Scientist: One isoleucine on a strand of the target, DNA polymerase III subunit psi from Bacteroidota, is surrounded by side chains from our 79-residue minibinder.

The target sequence is MTESADSIFTEELYQIRPLPTVVLTKPWKEVSQAEQELLARIITALKFSMDGISIIYQDKLDLSALPVKPEKVIYFGALPAGLAHYEHIEAQGVSLVASEELEQLLTNDPARKRLWTALKQLFSI

The starting binder is SISAKELEKLLEKLLKFVEKNAKKYEVIANALEFLYELAKLVKSKEKFKIIRKYNRRILEVYAKKYGKSPANYEIVKKQ

The two are predicted to dock like this:
């Protein structure tokens, strides 16, 4: 009986996809412990480890400047022109959800729920 | 052409290299791509089963490091 294999590895061969990318508007060292813990809870809920994502700092979201072209991006920051928070969009071959900053999510349960709904769509959960 | 025994020895070395370098995502990704390209070249069911075994073992290394989310995996069938 191969319980773990029948849920993930049911086909002949596998390849892996690029890591999901989290874009933050401040360097990781400036992200508070509470914010880091919230991010870790979100990532764990998606069934990733924190090592299983790329965390990138950008002052302004710029998908073309990412070092490896991702398939999925979670952006925490001010809303770029043409986007809405908590909406799953496709742009430049990338699936994207924009969220308010982690700091703002710490005390805002409705925003966290909206984010979770959008993330389920992004990851097809 | 490579024998099944030589293939298994080669892929065991690849697995050891992947285990030592699993911190680098690209090492794992490149190893899986190598197995996929190799699988396109073999005409032997025995050799393909060896490749499939090592595909699974490398995926276990990946899942241990990066998580088991289905979104992390793409399934590619041998032609």
């Amino acid at each position: 009986m191969t319980e773990s294999a029948d849920s993930i590895f049911t086909e002949e061969l596998y390849q892996i996809r690029p890591l999901p990318t989290v874009v933050l508007t401040k360097p990781w060292k400036e992200v508070s412990q509470a914010e880091q813990e919230l991010l870790a809870r979100i990532i764990t809920a998606l069934k990733f480890s924190m090592d299983g994502i790329s965390i990138i700092y950008q002052d302004k979201l710029d998908l073309s400047a990412l070092p490896v072209k991702p398939e999925k991006v979670i952006y925490f920051g001010a809303l770029p022109a043409g986007l809405a928070h908590y909406e799953h969009i496709e742009a430049q071959g990338v699936s994207l959800v924009a969220s308010e900053e982690l700091e703002q999510l710490l005390t805002n349960d409705p925003a966290r729920k909206r984010l979770w709904t959008a993330l389920k769509q992004l990851f097809s959960i | 052409s490579i024998s099944a025994k030589e293939l298994e020895k080669l892929l065991e070395k690849l697995l050891k290299f992947v285990e030592k370098n699993a911190k680098k995502y690209e090492v794992i990704a490149n190893a899986l791509e190598f197995l996929y390209e190799l699988a396109k070249l073999v005409k032997s069911k025995e050799k393909f089963k060896i490749i499939r075994k090592y595909n699974r073992r490398i995926l276990e290394v990946y899942a241990k490091k990066y998580g088991k989310s289905p979104a992390n995996y793409e399934i590619v069938k041998k032609q």

Colleague: That is the target's Ile16, enclosed by the binder's Tyr25, Ile28, Ala29, Leu32, Tyr62 and Tyr73. Alongside it, binder residues 72 to 76 pair with the target's backbone from Leu13 to Arg17. All structures and outcomes here are computed, and none has been checked by experiment.

Scientist: The binder's Ala71, in a loop, only grazes the target's Arg17, Phe48 and Phe123. How does Ala71Asn affect recognition?

Colleague: Predicted recognition is essentially the same, so the starting design remains the running best. Asn71 still grazes Arg17 and Phe123, and binder contacts with the target's Ile8 and Phe9 lapse at no apparent cost. The position seems too peripheral for an amide to add anything.

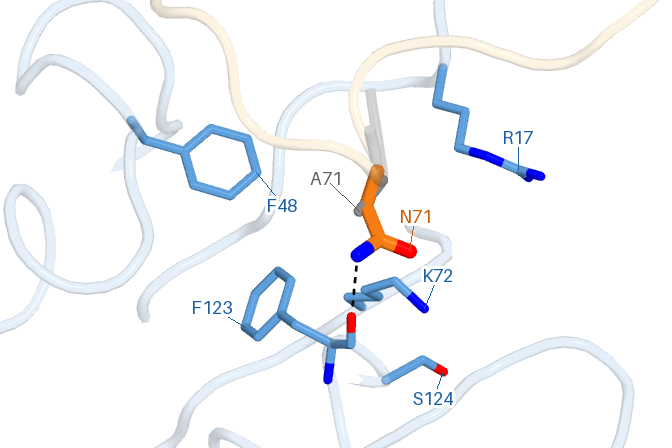
Ala71Asn near the target's Arg17, Phe48 and Phe123, with the old side chain gray, the new one orange and target residues blue. Only one of the repeated predictions is pictured each time, with dashes for its possible hydrogen bonds; the text counts only contacts that most of the models share.

Scientist: Leu59, on the binder's third helix, rests against the target's Phe9 and Tyr14. Is Leu59Trp a gain or a loss?

Colleague: A wash, by the prediction, so leucine stays. Tryptophan keeps Tyr14 but leaves Phe9, while small gains and losses occur elsewhere. There appears to be room for the larger ring, but no reward.

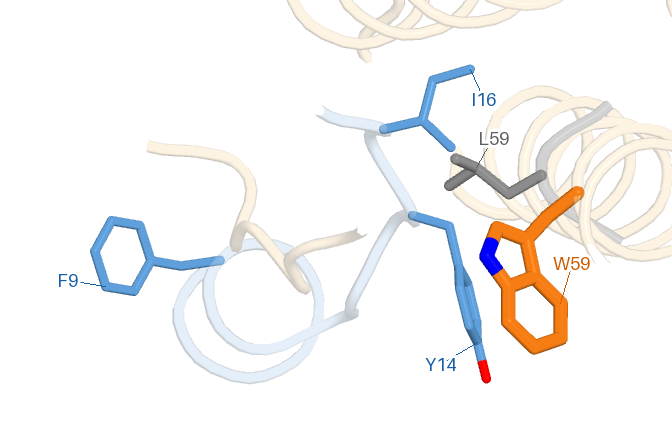
Leu59Trp with the target's Phe9, Tyr14 and Ile16.

Scientist: The binder's Phe48 touches the target's Glu12 and Leu13. Its Asn72 pairs with the backbone of the target's Arg17 and touches the target's own Phe48. Would a mutant with Phe48Tyr and Asn72Gln be preferred over the running best?

Colleague: Yes, it is predicted to bind far better, and both mutations carry forward. Tyr48 keeps only Leu13. Gln72 retains the pairing and the Phe48 contact, adds hydrogen bonds to the backbone of Arg17 and Pro18, and reaches Pro20. The binder's Lys68 also gains a backbone bond with the target's Lys47. Glutamine's extra methylene plausibly brings its amide within reach, though this pair cannot apportion the credit.

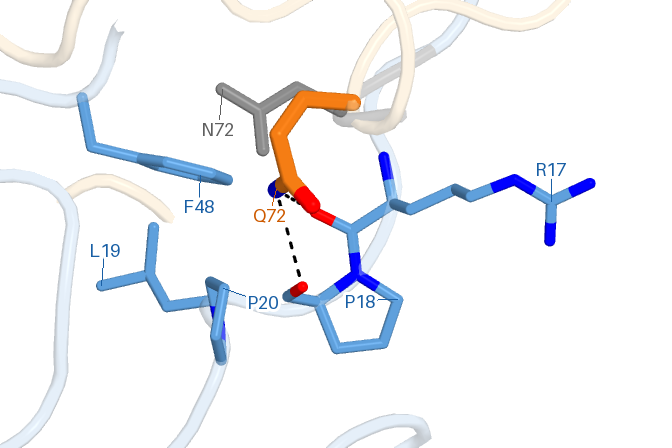
Asn72Gln beside the target's Arg17, Pro18, Pro20 and Phe48.

Scientist: The binder's Tyr66 makes a backbone bond with the target's Ser49 and lies against Asp51 and Gly52, while its Ile75 contacts the target's Tyr14. How would affinity compare with Tyr66Arg and Ile75Leu?

Colleague: Predicted affinity is far lower. Both new side chains barely reach the target, the binder shifts, and its Lys65 loses its bonds to Ser49 and Asp51. A flat ring may suit the surface over a glycine, and β-branched isoleucine suits a strand, so either mutation could be responsible.

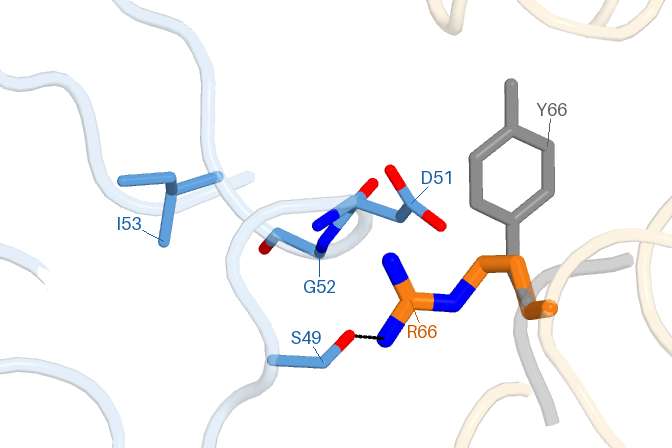
Tyr66Arg near the target's Ser49, Asp51 and Gly52, with the old binder laid onto the new pose.

Scientist: Tyr25, on the binder's second helix, covers the target's Ile16 and Leu19. Is Tyr25Leu favourable?

Colleague: No, it is predicted to be highly unfavourable. The mutant has no reliable docked position, so I cannot describe new contacts. Leucine is hydrophobic too, but presumably lacks the reach and breadth to cover both residues.

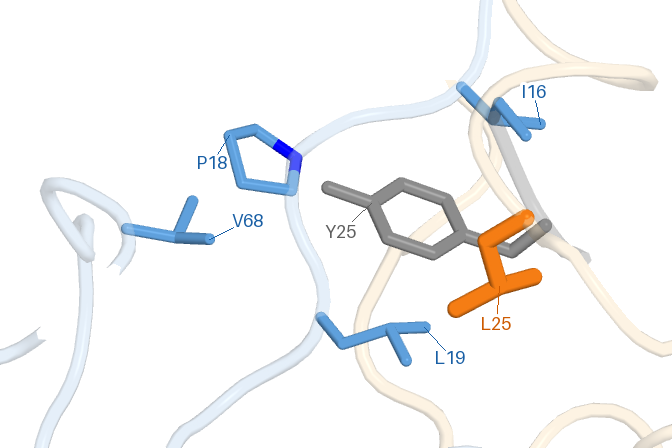
Tyr25Leu near the target's Ile16 and Leu19, with the mutant laid onto the earlier design's pose.

Scientist: The binder's Tyr48 and Arg52 both lean on the target's Leu13. What do Tyr48Phe and Arg52Lys do to recognition?

Colleague: It looks essentially unchanged in the model, and neither is kept. Phe48 touches the target's Leu13 and Glu11, and Lys52 forms a salt bridge with Glu11. The tyrosine hydroxyl seems dispensable, which hints that Gln72 drove the earlier gain.

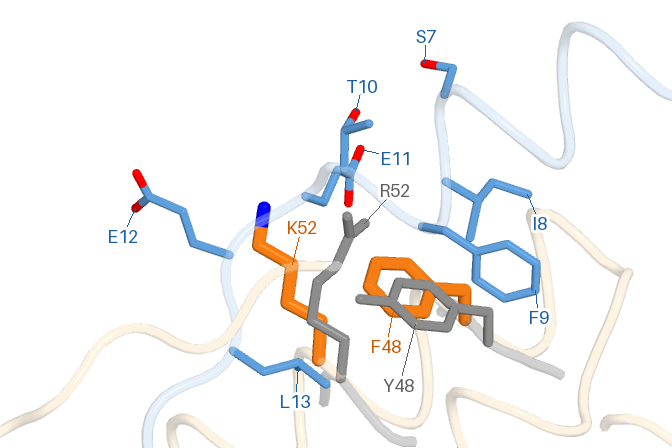
Tyr48Phe and Arg52Lys with the target's Glu11, Glu12 and Leu13.

Scientist: In the binder's loop, Lys68 and Ser69 both bond to the backbone of the target's Lys47, and Ser69 nestles against Lys47 and Phe48. Are Lys68Asp and Ser69Glu together a gain or a loss?

Colleague: A large predicted loss. Asp68 has no lasting contact, Glu69 only brushes Lys47, and the binder's Tyr66 loses its backbone bond to Ser49. Acids near a lysine sound attractive, but this loop apparently depends on a close backbone fit, which either mutation might spoil.

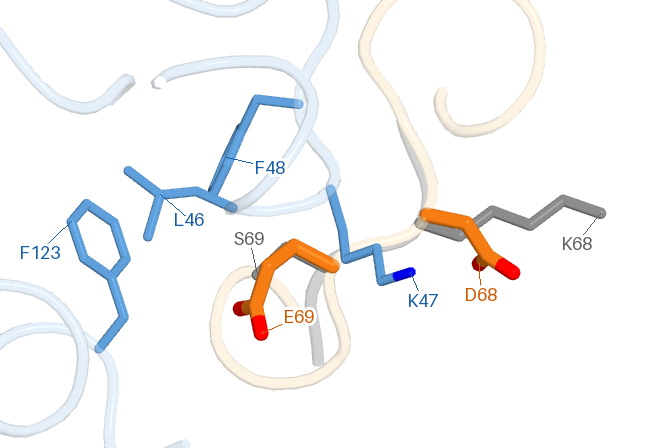
Lys68Asp and Ser69Glu near the target's Leu46, Lys47 and Phe48.

Scientist: The binder's Lys65 forms a salt bridge with the target's Asp51 and a hydrogen bond through its backbone to Ser49. Its Lys77 has no consistent contact. Would Lys65Glu with Lys77Ser be preferred?

Colleague: No, the running best is predicted to bind better. Glu65 hardly meets Asp51, and Ser77 just grazes the target's Glu12. Replacing a salt bridge with two like charges is the likelier cause, although the mutations come together.

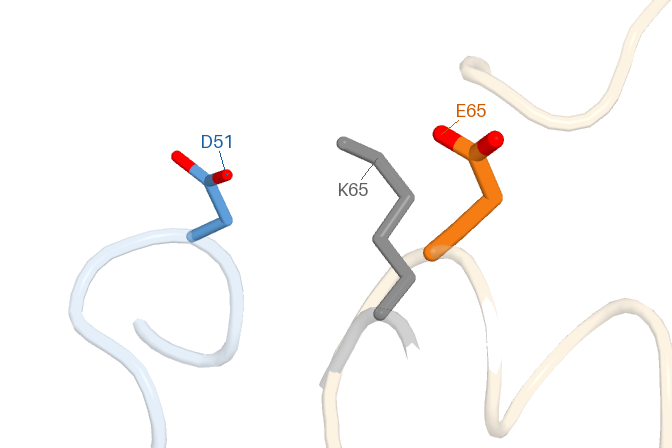
Lys65Glu and the target's Asp51.

Scientist: The binder's Gln72 bonds to the backbone of the target's Arg17 and Pro18, and touches Pro20 and Phe48. How would affinity compare with Gln72Ile alone?

Colleague: The expected affinity is much lower. Isoleucine preserves the backbone pairing and the Phe48 contact, but the extra hydrogen bonds and Pro20 contact vanish, as does the bond from the binder's Lys68 to Lys47. With asparagine shorter and isoleucine nonpolar, I infer that the site wants both length and an amide.

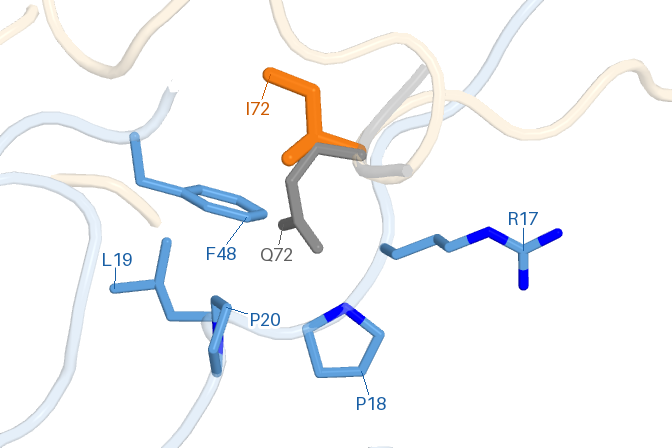
Gln72Ile beside the target's Arg17, Pro18, Pro20 and Phe48.

Scientist: On the binder's strand, Tyr73 contacts the target's Tyr14 and Ile16, while Val76 pairs with Leu13 and touches Gln15. Is Tyr73Val with Val76Pro favourable?

Colleague: No, the prediction is strongly unfavourable. No dependable binding arrangement emerges. Proline has no backbone NH to donate in strand pairing, and valine is much smaller than tyrosine, so either could undo the interface.

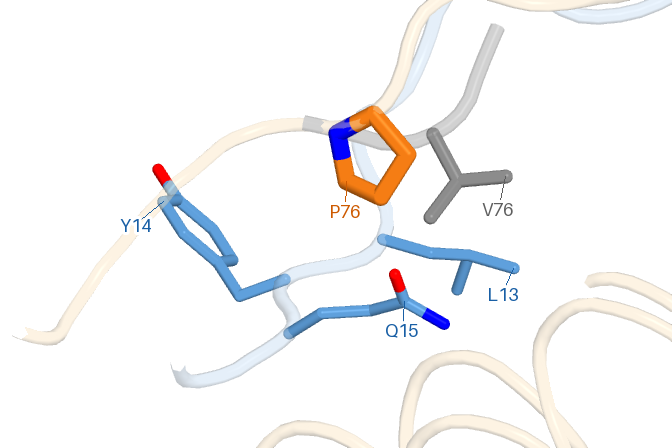
Val76Pro beside the target's Leu13, Tyr14 and Gln15.

Scientist: The binder's Lys65 still holds the target's Ser49 and Asp51. How does Lys65Ser affect recognition?

Colleague: Predicted recognition suffers badly. Serine keeps the bond to Ser49 but loses the salt bridge, suggesting that the positive charge matters. The contacts do not explain why this costs more than the mutant carrying Glu65.

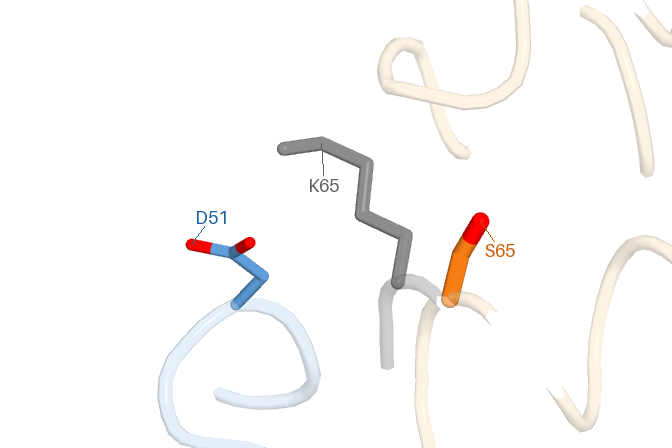
Lys65Ser and the target's Asp51.

Scientist: Tyr62, on the binder's third helix, sits against the target's Ile16. Is Tyr62Phe a gain or a loss?

Colleague: A predicted gain, and it becomes the running best. Phe62 touches both Ile16 and Leu19, the binder's Tyr66 also reaches Leu19, and its Tyr25 meets Arg17. Removing the hydroxyl probably lets the ring settle into this hydrophobic patch without burying a polar group.

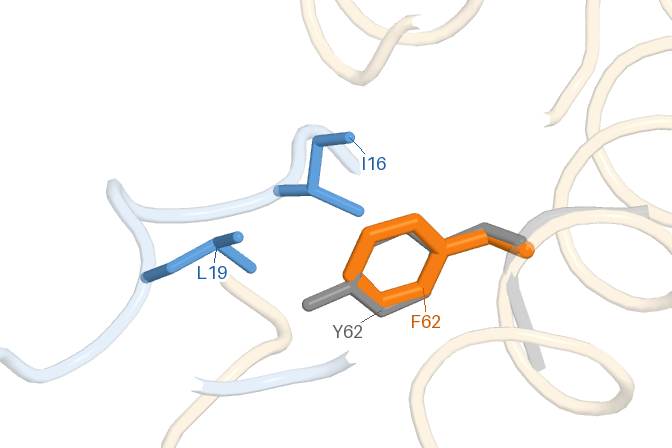
Tyr62Phe with the target's Ile16 and Leu19.

Scientist: The binder's Ile2 makes no stable target contact, and its Lys68 bonds backbone to backbone with the target's Lys47. Would Ile2Leu with Lys68Asn be preferred?

Colleague: Yes, it is predicted to bind better, and both carry forward. Leu2 stays clear of the target and Asn68 keeps the same bond. The binder's Lys65 now also lies against Asp51, while its Tyr25 stops leaning on Arg17. Asparagine may suit the loop's turn, but the contacts explain little and neither mutation is isolated.

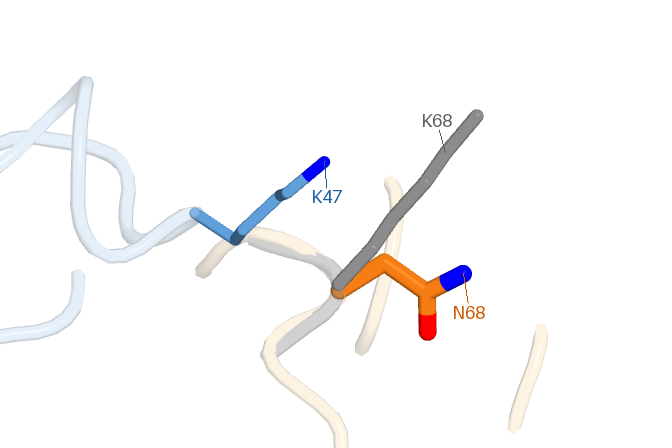
Lys68Asn and the target's Lys47.

Scientist: The binder's Leu59 touches the target's Tyr14, and its Glu74 pairs with Gln15 and lies against Arg17. How would affinity compare with Leu59Glu and Glu74Gln?

Colleague: Modelled affinity is far lower. Glu59 still meets Tyr14, and Gln74 keeps its pairing but leaves Arg17 for Gln15, which the binder's Leu32 no longer touches. The cost could come from putting charge in a hydrophobic position, removing an acid beside arginine, or both.

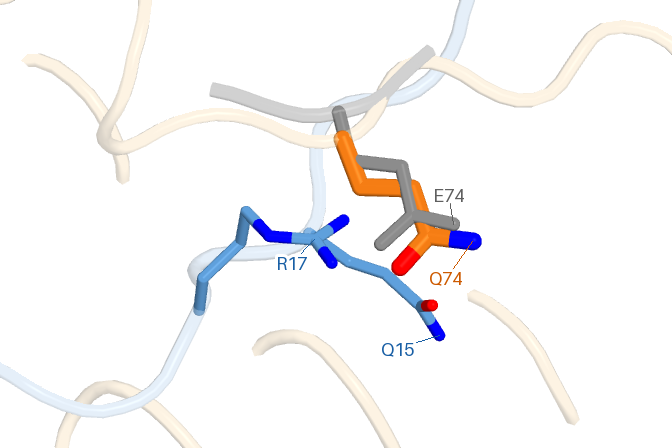
Glu74Gln with the target's Gln15 and Arg17.

Scientist: The binder's Ser69 bonds to the backbone of the target's Leu46 and Lys47, and fits against Lys47 and Phe48. Is Ser69Asn favourable?

Colleague: No, it is predicted to be unfavourable. Asparagine makes all the same contacts, so they offer no explanation. Perhaps the space suits a small side chain, which would also fit the mutant carrying Glu69.

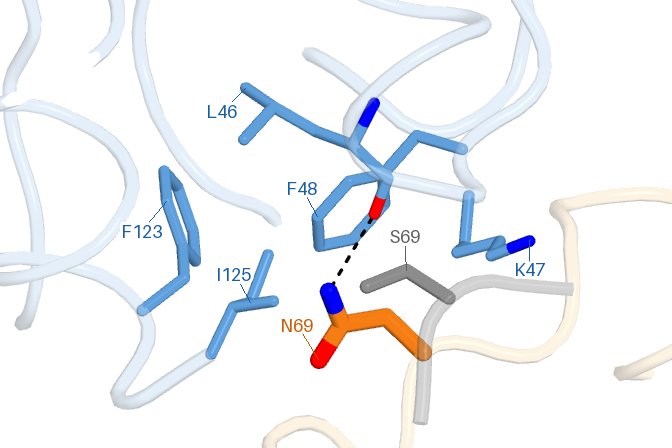
Ser69Asn near the target's Leu46, Lys47, Phe48 and Phe123.

Scientist: Leu32, on the binder's second helix, presses on the target's Gln15 and Ile16. What does Leu32Ser do to recognition?

Colleague: Recognition suffers greatly in the prediction. Serine touches only Ile16, and the binder's Ile28 and Ala29 lose hold of that residue. A small polar side chain probably leaves a gap in the hydrophobic enclosure.

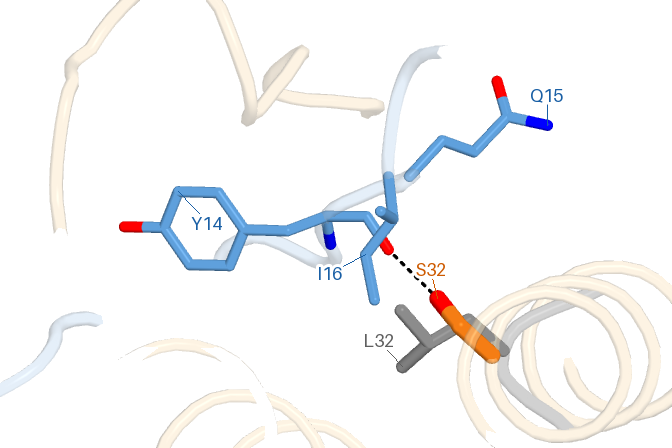
Leu32Ser near the target's Gln15 and Ile16, with the old binder laid onto the new pose.

Scientist: Which design is best overall?

Colleague: The one carrying Ile2Leu, Phe48Tyr, Tyr62Phe, Lys68Asn and Asn72Gln. It has a confidently modelled interface and is predicted to bind far better than the start.

Its sequence is SLSAKELEKLLEKLLKFVEKNAKKYEVIANALEFLYELAKLVKSKEKYKIIRKYNRRILEVFAKKYGNSPAQYEIVKKQ

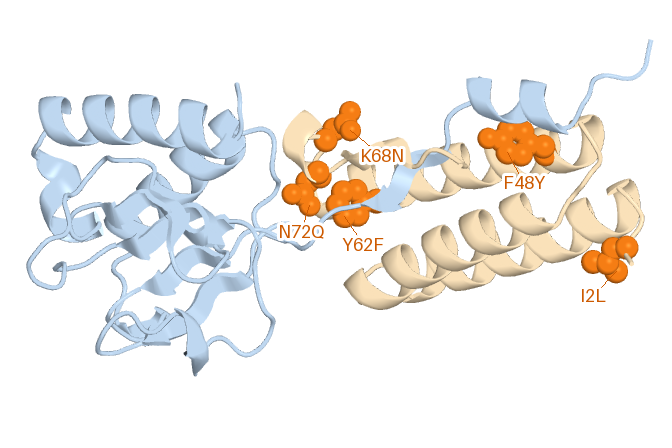
The final complex, with the target pale blue, the binder pale orange and side chains that differ from the start as orange spheres.

Scientist: What does this target want from a binder?

Colleague: The predictions favour hydrophobic cover for the target's Ile16 and Leu19, with the binder's Tyr25 and Leu32 retained and phenylalanine at 62. They also favour a binder strand paired along the target's Leu13 to Arg17, with glutamine at 72 reaching the backbone.

At the target's Leu46 to Gly52 loop, they favour the binder's Lys65 opposite Asp51 and a small serine at 69. Tyr66, Tyr73, Glu74, Ile75 and Val76 look worth keeping too, though the evidence comes only from paired mutations. Binder positions 48, 52, 59 and 71 tolerate some substitutions.

They argue against shrinking the side chains at 25 or 32, removing the charge at 65, or putting a hydrophobic residue at 72. With less certainty, they also discourage acids at 59, 68 and 69, and proline in the pairing strand.